# Substitutions in a nanobody against a RelE/ParE family toxin

A helical histidine, just past an exposed strand, is the landmark of this site on the type II toxin-antitoxin system RelE/ParE family toxin from Chitinophagaceae. The binder is a 118-residue nanobody. Nothing here comes from the bench: structures and binding effects alike are computed.

Target sequence: MAHTIVITPFAHNDEYEAYTWYEEQRIGLGEELLKELETAYQKISNNPEHYSFIDERKELRDFLIHRFPYLVVYRINGNTVEIIAVHHGKKHPSKKHGDKK

Starting nanobody: QVQLQESGGGLVQAGGSLRLSCAASGYTISDRTMGWYRQAPGKEREFVAAIRRSGILLYADSVKGRFTISRDNAKNTVYLQMNSLKPEDTAVYYCAAGNPRFLINPYWGQGTQVTVSS

Structure prediction before any mutation:
């Protein structure tokens, strides 16, 4: 059974920033990124517990999308998957979420 | 040519509920991001909620947990269920129709007034 996906305003902004950056590199490349993100969200929605935790408190999980160096960070809240960030993979995942910015 | 017609607004007591509808004509909503915005007197129009063609949902922090956006593609209609209404929810509510991915340069409806009395 698929979970409902809710994306936070922060993660939505992450998507838009990534989209615009790739469009500036090559027209249409940002669209390809969004397509891979949609595929990733669908996989997470179908089996959100399949992917490993990234934090010691076992609240956050990530998913590396296909082709692009981006991680989808999410958590499960009942029948809802909340997408909380879309990060470029060069950032250390535990540093982003474990350090309390 | 494109028309978005909101309905369902009105006067309601705090703690109450309303369901807004937005019927589209001249425009098929099934491949679009649809959303709701609101504007209170003397304030800028602010984002409330959106639903992407894929079914992904977005909510402003101020309404998360109280409002639910949904769509019925067969009726070419988008809905906003507003529960646990507060006086600060008082505003004109506008339906917005964007492109498939984002609410950039959307088509706007005429708006429907929601008034929440204390």
């Amino acid at each position: 059974m698929a979970h409902t996906i809710v994306i936070t305003p922060f993660a939505h902004n992450d998507e838009y920033e990534a989209y615009t950056w790739y469009e500036e590199q090559r027209i249409g490349l940002g669209e390809e990124l969004l397509k891979e993100l949609e595929t990733a969200y669908q996989k997470i929605s179908n089996n959100p517990e399949h992917y490993s935790f990234i934090d010691e408190r076992k609240e956050l999980r990530d998913f590396l999308i296909h082709r692009f160096p981006y991680l989808v960070v999410y958590r499960i809240n009942g029948n809802t998957v909340e997408i909380i960030a879309v990060h470029h993979g060069k950032k250390h995942p535990s540093k982003k979420h474990g350090d309390k910015k | 040519q494109v028309q978005l017609q909101e309905s369902g607004g009105g006067l309601v007591q705090a703690g109450g509920s309303l369901r807004l509808s937005c019927a589209a004509s001249g425009y098929t909503i099934s491949d679009r991001t649809m959303g709701w915005y609101r504007q209170a007197p003397g304030k800028e129009r602010e984002f409330v909620a959106a639903i992407r063609r894929s079914g992904i949902l977005l909510y402003a922090d101020s309404v998360k947990g109280r409002f639910t956006i949904s769509r019925d593609n067969a009726k070419n209609t988008v809905y906003l269920q507003m529960n646990s209404l507060k006086p600060e929810d008082t505003a004109v509510y506008y339906c917005a129709a964007g492109n498939p991915r984002f609410l950039i340069n959307p088509y706007w409806g005429q708006g429907t007034q929601v008034t929440v009395s204390s």

Numbering runs sequentially along each chain, not by an antibody scheme. In the starting model, the nanobody's CDR2 lies along the target strand from Thr4 to Ile7 and reaches that histidine, His12, while CDR3 rests against the target's helices. Each candidate is built on the current lead, the best design so far, and compared with it.

## I56V and Y59D

Carrying I56V and Y59D, the binder is predicted to bind far worse than the starting design. In CDR2, the shorter Val56 still meets target Ile5 and Ile7 but no longer reaches Tyr41. Asp59, like the tyrosine it replaces, only grazes the target, though it brings a charge near nonpolar Val6 and Pro9. Either substitution could be responsible, and the pair is dropped.

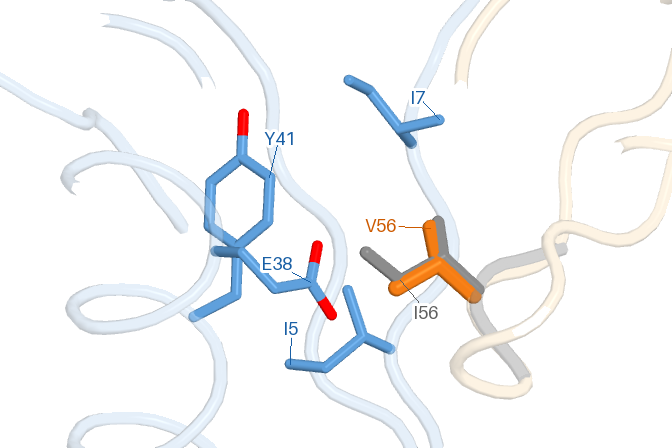
I56V beside target Ile5, Ile7, Glu38 and Tyr41, with the old side chain gray, the new one orange and target residues blue. The close-ups each come from a single predicted structure, whose polar contacts are dashed; the text follows the consensus of the predictions, so the two can differ.

## R52H and I56L

R52H with I56L produces much looser predicted binding than the current lead. Binder Arg52 hydrogen-bonds to target His12 and forms a salt bridge with Glu15, which a shorter, mostly neutral histidine would struggle to reproduce. Leu56 also changes the shape facing the target strand. No reliable pose emerges, so these explanations rest on the old contacts.

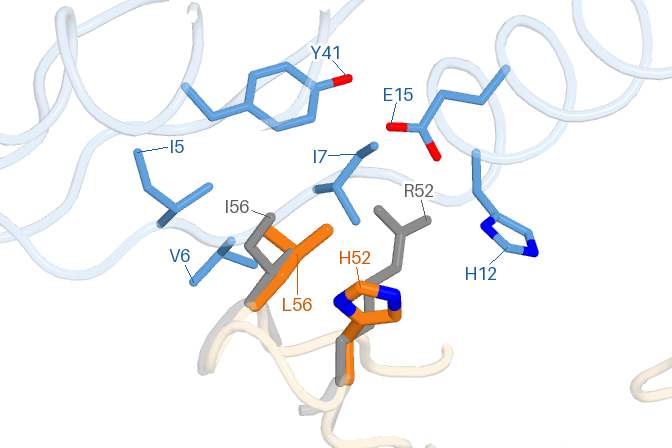
R52H and I56L, overlaid on the earlier pose, near target Ile5, Ile7, His12, Glu15 and Tyr41.

## L57N and L58K

If the binder takes on L57N and L58K, its engagement will likely be severely impaired. In the lead, Leu57 covers target Thr4 and Val6, and Leu58 sits against target Ile7 and His12. The model cannot place this candidate with confidence, plausibly because polar and charged side chains suit that largely nonpolar surface poorly.

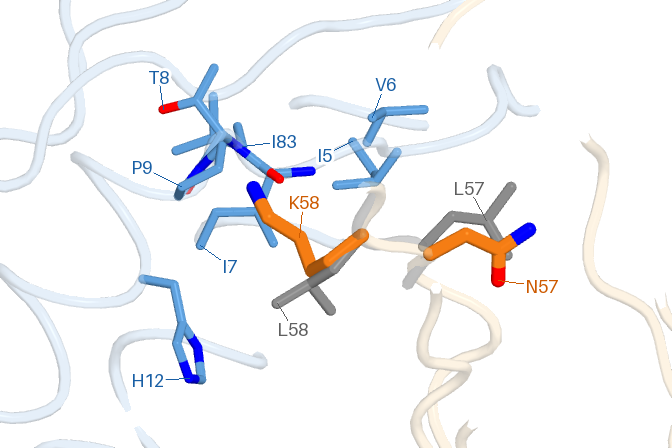
L57N and L58K, overlaid on the earlier pose, along target Ile5 to Pro9 and His12.

## S54T and I104R

With S54T and I104R, the binder improves on the current lead in predicted binding. Thr54 rests against target Glu38, which serine only brushed, and Arg104 in CDR3 keeps the contact with target Tyr16. Binder Arg53 and Arg101 both gain salt bridges to Glu38, while Arg101 stops packing against target Glu31. Better pairing around Glu38 may explain the gain, though this candidate cannot separate the substitutions. Both are carried forward.

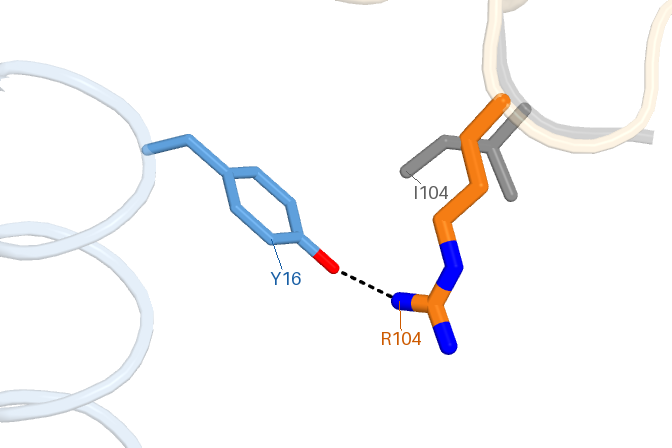
I104R beside target Tyr16.

## R52N

R52N alone gives far weaker computed binding than the new lead. Asn52 makes no lasting contact, so the hydrogen bond to target His12 and the salt bridge to Glu15 disappear. Binder Thr54 also slips off target Glu38. Polarity alone seems insufficient without arginine's reach and charge.

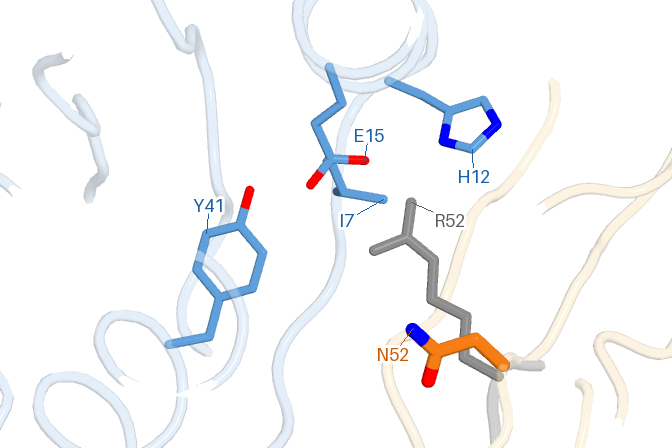
R52N near target Ile7, His12, Glu15 and Tyr41.

## L57I

With L57I, engagement will likely be impaired. Ile57 keeps the backbone hydrogen bonds to target Ile5 and Ile7 but loses leucine's side-chain packing against Thr4 and Val6. Since the residues are isomers, shape is the probable cause: isoleucine branches closer to the backbone and covers the neighboring strand differently.

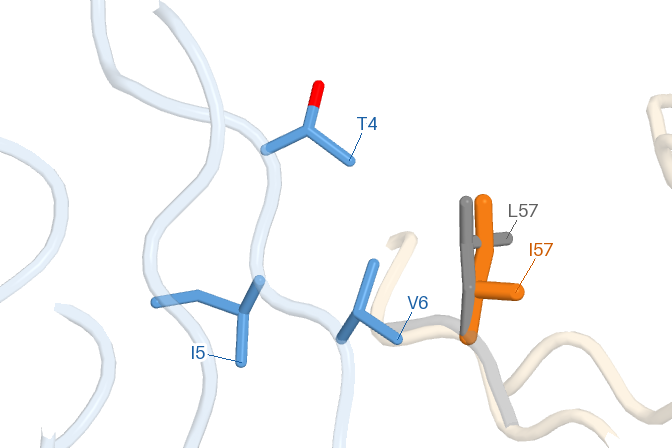
L57I against target Thr4, Ile5 and Val6.

## F102K

Carrying F102K, the binder falls far behind the current lead in predicted binding. The CDR3 ring of Phe102 nestles among target His12, Tyr16, Tyr19 and Leu34. A flexible, charged lysine is presumably a poor filler for this aromatic and aliphatic pocket, and the candidate has no dependable bound pose.

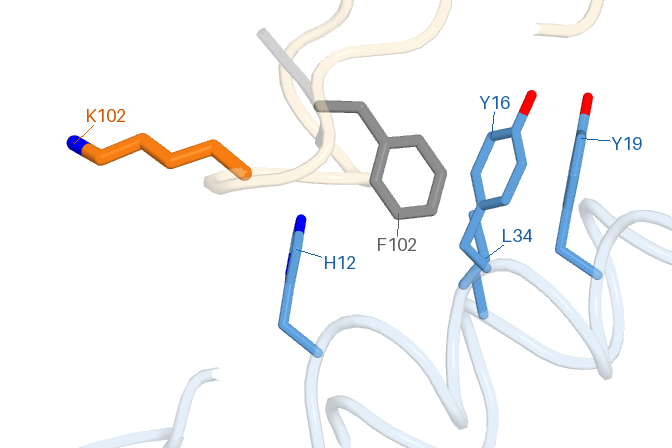
F102K among target His12, Tyr16, Tyr19 and Leu34.

## R52D

R52D produces much looser modelled binding than the current lead. Aspartate puts a short, negative side chain where arginine paired with target Glu15 and bonded to His12. The binder's placement becomes uncertain, but charge repulsion could well add to the loss of those interactions.

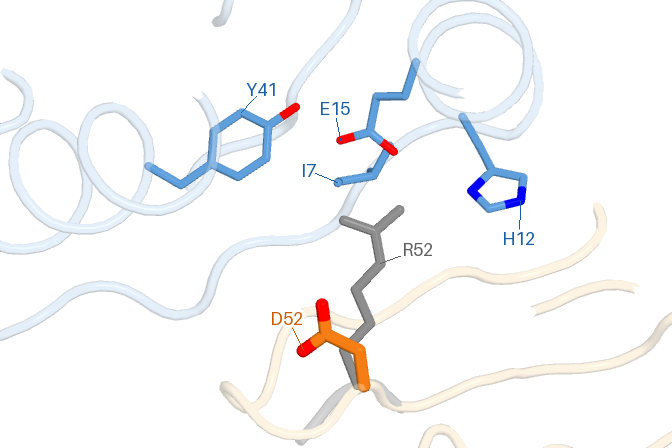
R52D, overlaid on the earlier pose, near target His12 and Glu15.

## R52H and R104K

If the binder takes on R52H and R104K, its engagement is expected to drop sharply. Lys104 keeps the positive charge but gives up the flat guanidinium group near target Tyr16, and His52 again replaces the partner of target Glu15. There is no trustworthy pose to inspect. The single substitutions at 52 make that position the stronger suspect, without clearing R104K.

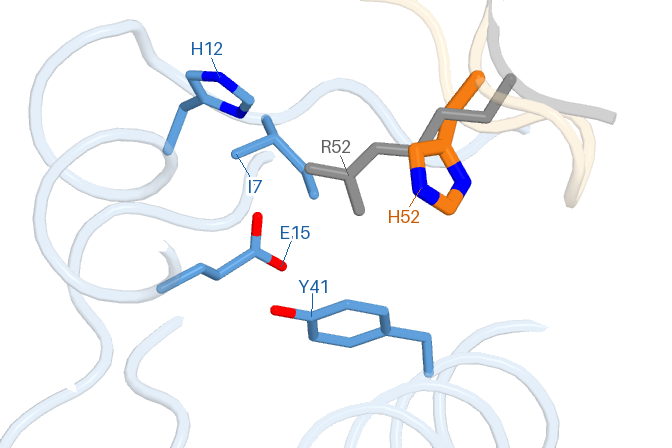
R52H, overlaid on the earlier pose, near target Ile7, His12, Glu15 and Tyr41.

## R101S

Carrying R101S, the binder is about unchanged in predicted binding. Arg101 lies against target Leu34, hydrogen-bonds to its backbone and forms a salt bridge with Glu38, whereas Ser101 merely skims target Glu31 and Leu34. Perhaps those interactions only just repay the cost of desolvating and ordering an arginine. The current lead stays.

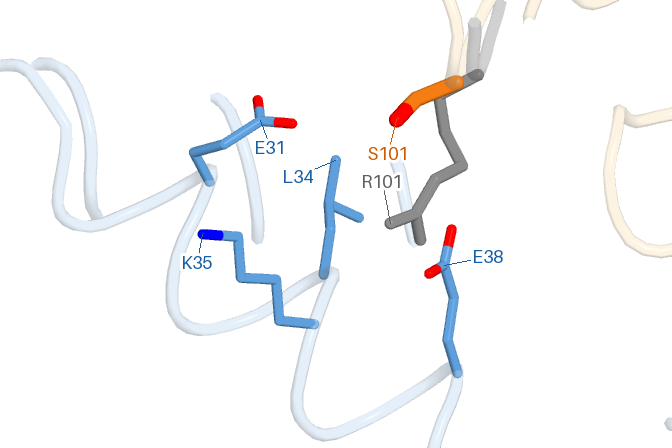
R101S near target Glu31, Leu34, Lys35 and Glu38.

## I56S and R104F

I56S with R104F produces far looser predicted binding than the current lead. Serine removes most of the nonpolar bulk that faced target Ile5, Ile7 and Tyr41, while Phe104 removes the charge beside target Tyr16. Lost hydrophobic packing is a reasonable guess, but with no settled pose and two substitutions, the cause remains open.

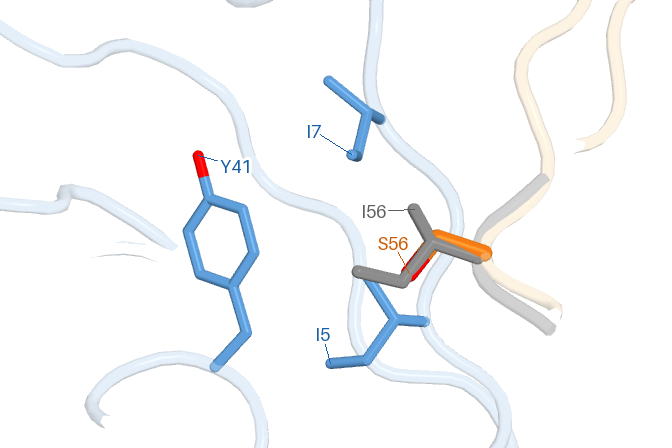
I56S beside target Ile5, Ile7 and Tyr41.

## I56V and R101I

If the binder takes on I56V and R101I, its engagement will likely be enhanced. Val56 again holds target Ile5 and Ile7 without Tyr41. Ile101 trades arginine's polar bonds for packing against target Leu34 and Glu38, which may be cheaper with a compact, uncharged side chain. Neither substitution can claim the gain alone, and both enter the lead. Valine's acceptability here suggests that Y59D hurt the first candidate, although the backgrounds differ.

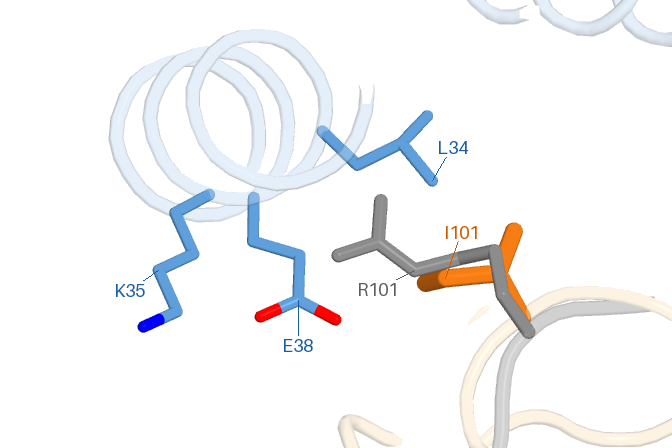
R101I against target Leu34, Lys35 and Glu38.

## T54S

With the reversion T54S, the binder is predicted to bind less well than the current lead. Ser54 gains a hydrogen bond to target Glu38, but that glutamate loses its packing with binder positions 54 and 101 and its salt bridge with binder Arg53. Threonine's methyl group appears to help organize this cluster, and Thr54 stays.

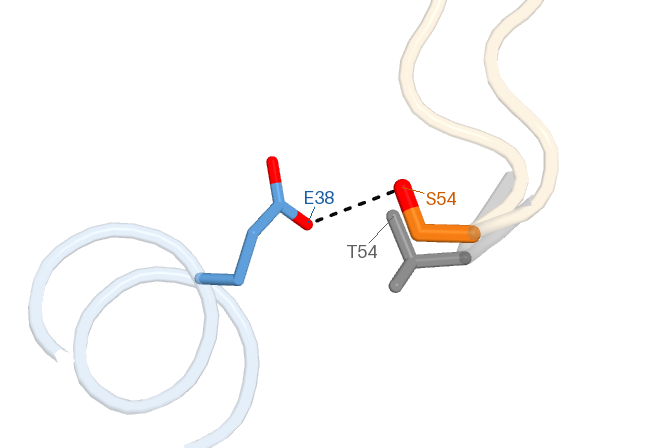
T54S beside target Glu38.

## R52Y and I101W

R52Y with I101W gives much weaker computed binding than the current lead. Tyrosine cannot form the salt bridge to target Glu15, and tryptophan may crowd the spot by target Leu34 and Glu38. The model finds no convincing arrangement, as in several other candidates lacking Arg52, so tryptophan's own effect is unknown.

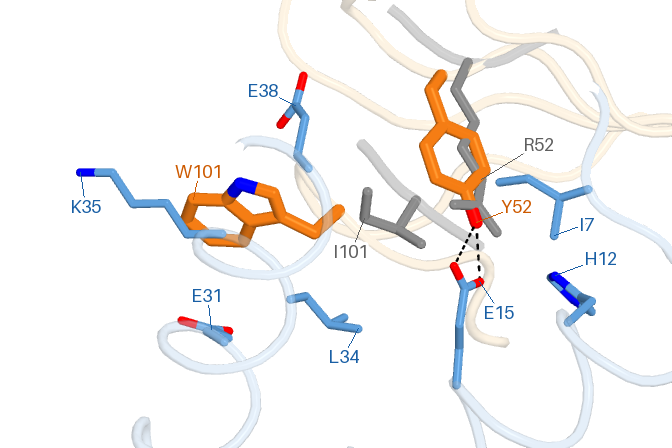
I101W and R52Y with target residues including His12, Glu15, Leu34 and Glu38.

## T54N and L58W

With T54N and L58W, engagement will likely be greatly impaired. Asn54 hardly reaches target Glu38, and binder Ile101 loses its contact there too. Trp58 retains target Ile7 and His12 but not Thr8 and Pro9, which leucine also covers in the current lead. The larger ring seems to fit less closely, though either position could account for the loss.

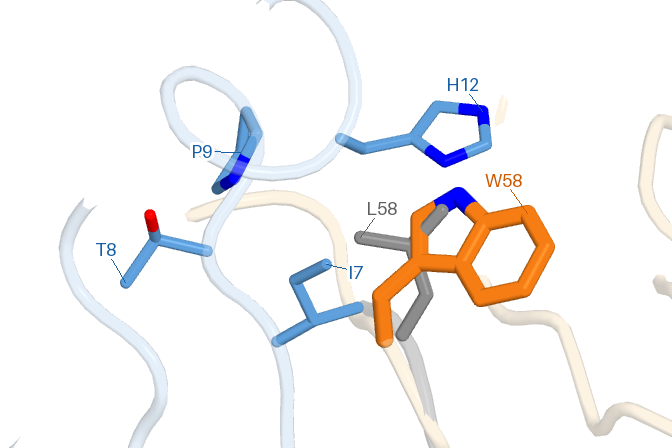
L58W against target Ile7, Thr8, Pro9 and His12.

## T28P

Carrying T28P, the binder roughly matches the current lead in predicted binding. Neither threonine nor proline at this CDR1 position makes a persistent contact with the target, which fits the neutral result. The substitution is not kept.

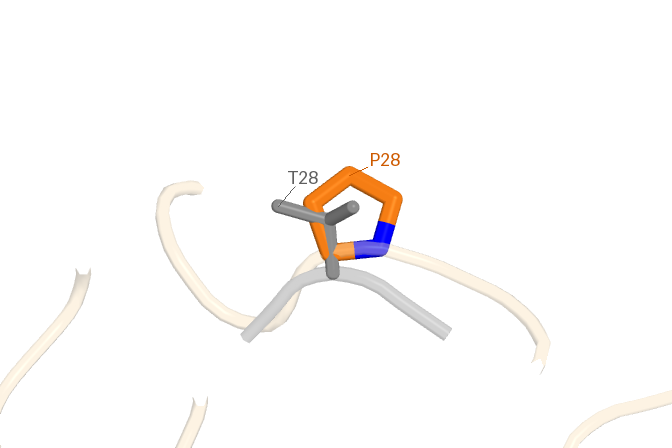
T28P, with no target residue close enough to be drawn.

## L57H and I101V

L57H with I101V produces far looser predicted binding than the current lead. His57 preserves both the packing against target Thr4 and Val6 and the backbone hydrogen bonds, while Val101 keeps target Leu34 but loses Glu38. The contacts do not explain so large a drop. Partly burying a polar imidazole against the strand is one possible cost.

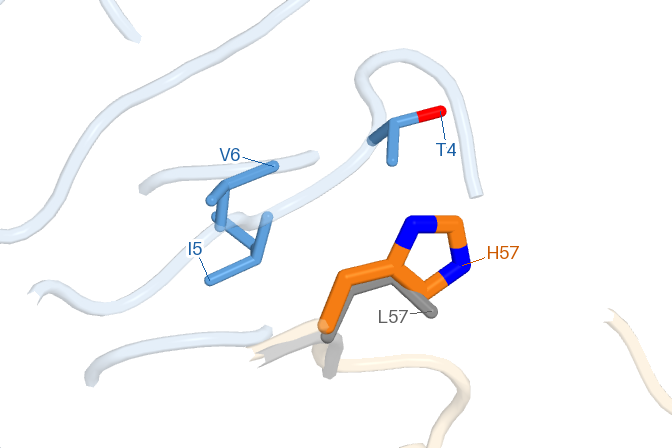
L57H against target Thr4, Ile5 and Val6.

## P100N

If the binder takes on P100N, its engagement will likely be greatly enhanced. Neither residue at this CDR3 position holds a contact with the target. Nearby, binder Phe102 gains packing against target Glu15, and binder Ile101 gives up target Glu38. These small shifts do not by themselves explain the gain, but removing proline's backbone restriction may let the loop settle better. P100N is kept.

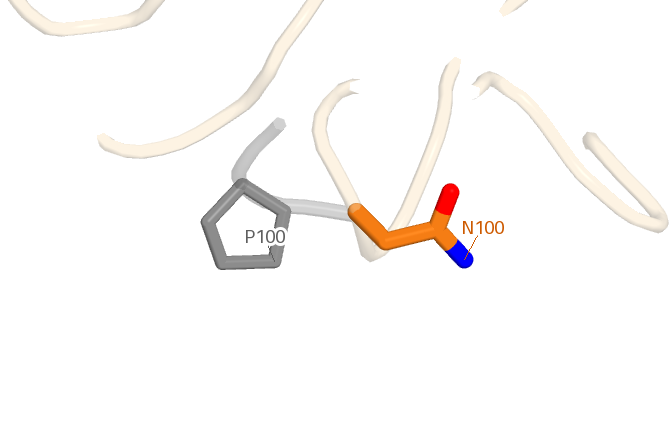
P100N, with no target residue near enough to be shown.

## The resulting design

The best design carries S54T, I56V, P100N, R101I and I104R. Its predicted binding is far better than that of the starting nanobody, and its interface is modelled with confidence.

Final sequence: QVQLQESGGGLVQAGGSLRLSCAASGYTISDRTMGWYRQAPGKEREFVAAIRRTGVLLYADSVKGRFTISRDNAKNTVYLQMNSLKPEDTAVYYCAAGNNIFLRNPYWGQGTQVTVSS

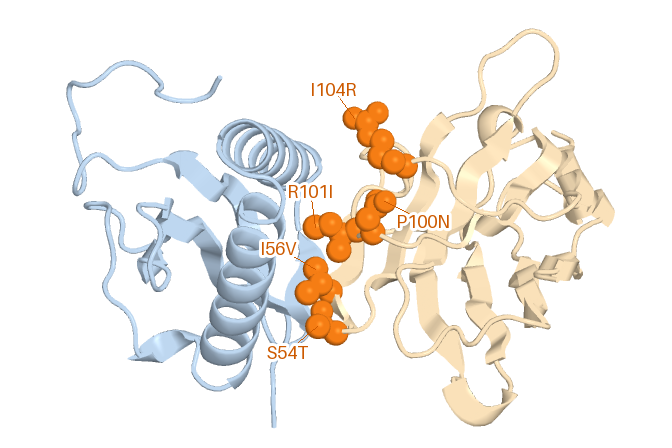
The whole final complex, with the target pale blue, the binder pale orange and side chains that differ from the start as orange spheres.

## What this target wants from a binder

Along the target strand, the predictions favor backbone pairing supported by aliphatic side chains in CDR2. Binder Leu57 hydrogen-bonds through its backbone to target Ile5 and Ile7 and covers Thr4 and Val6, flanked by valine or isoleucine at binder position 56 and leucine at 58. Framework Lys64 adds a salt bridge to target Glu82, though no candidate tests it.

On the helices, the predictions favor binder Arg52 for target His12 and Glu15, and binder Thr54 with Arg53 around target Glu38. In CDR3, Phe102 fills the pocket formed by target His12, Glu15, Tyr16, Tyr19 and Leu34, and binder Arg104 both packs against and hydrogen-bonds to that Tyr16. Binder position 101 needs no charge, with isoleucine serving against target Leu34, and asparagine is preferred to proline at 100 despite making no direct contact.

The changes to avoid, on these predictions, are replacing Arg52, putting lysine in place of Phe102, trimming Thr54 to serine and swapping Leu57 for isoleucine. Polar residues at 56 to 58, tryptophan at 58 and aspartate at 59 also look unfavorable, although each appears only alongside another substitution.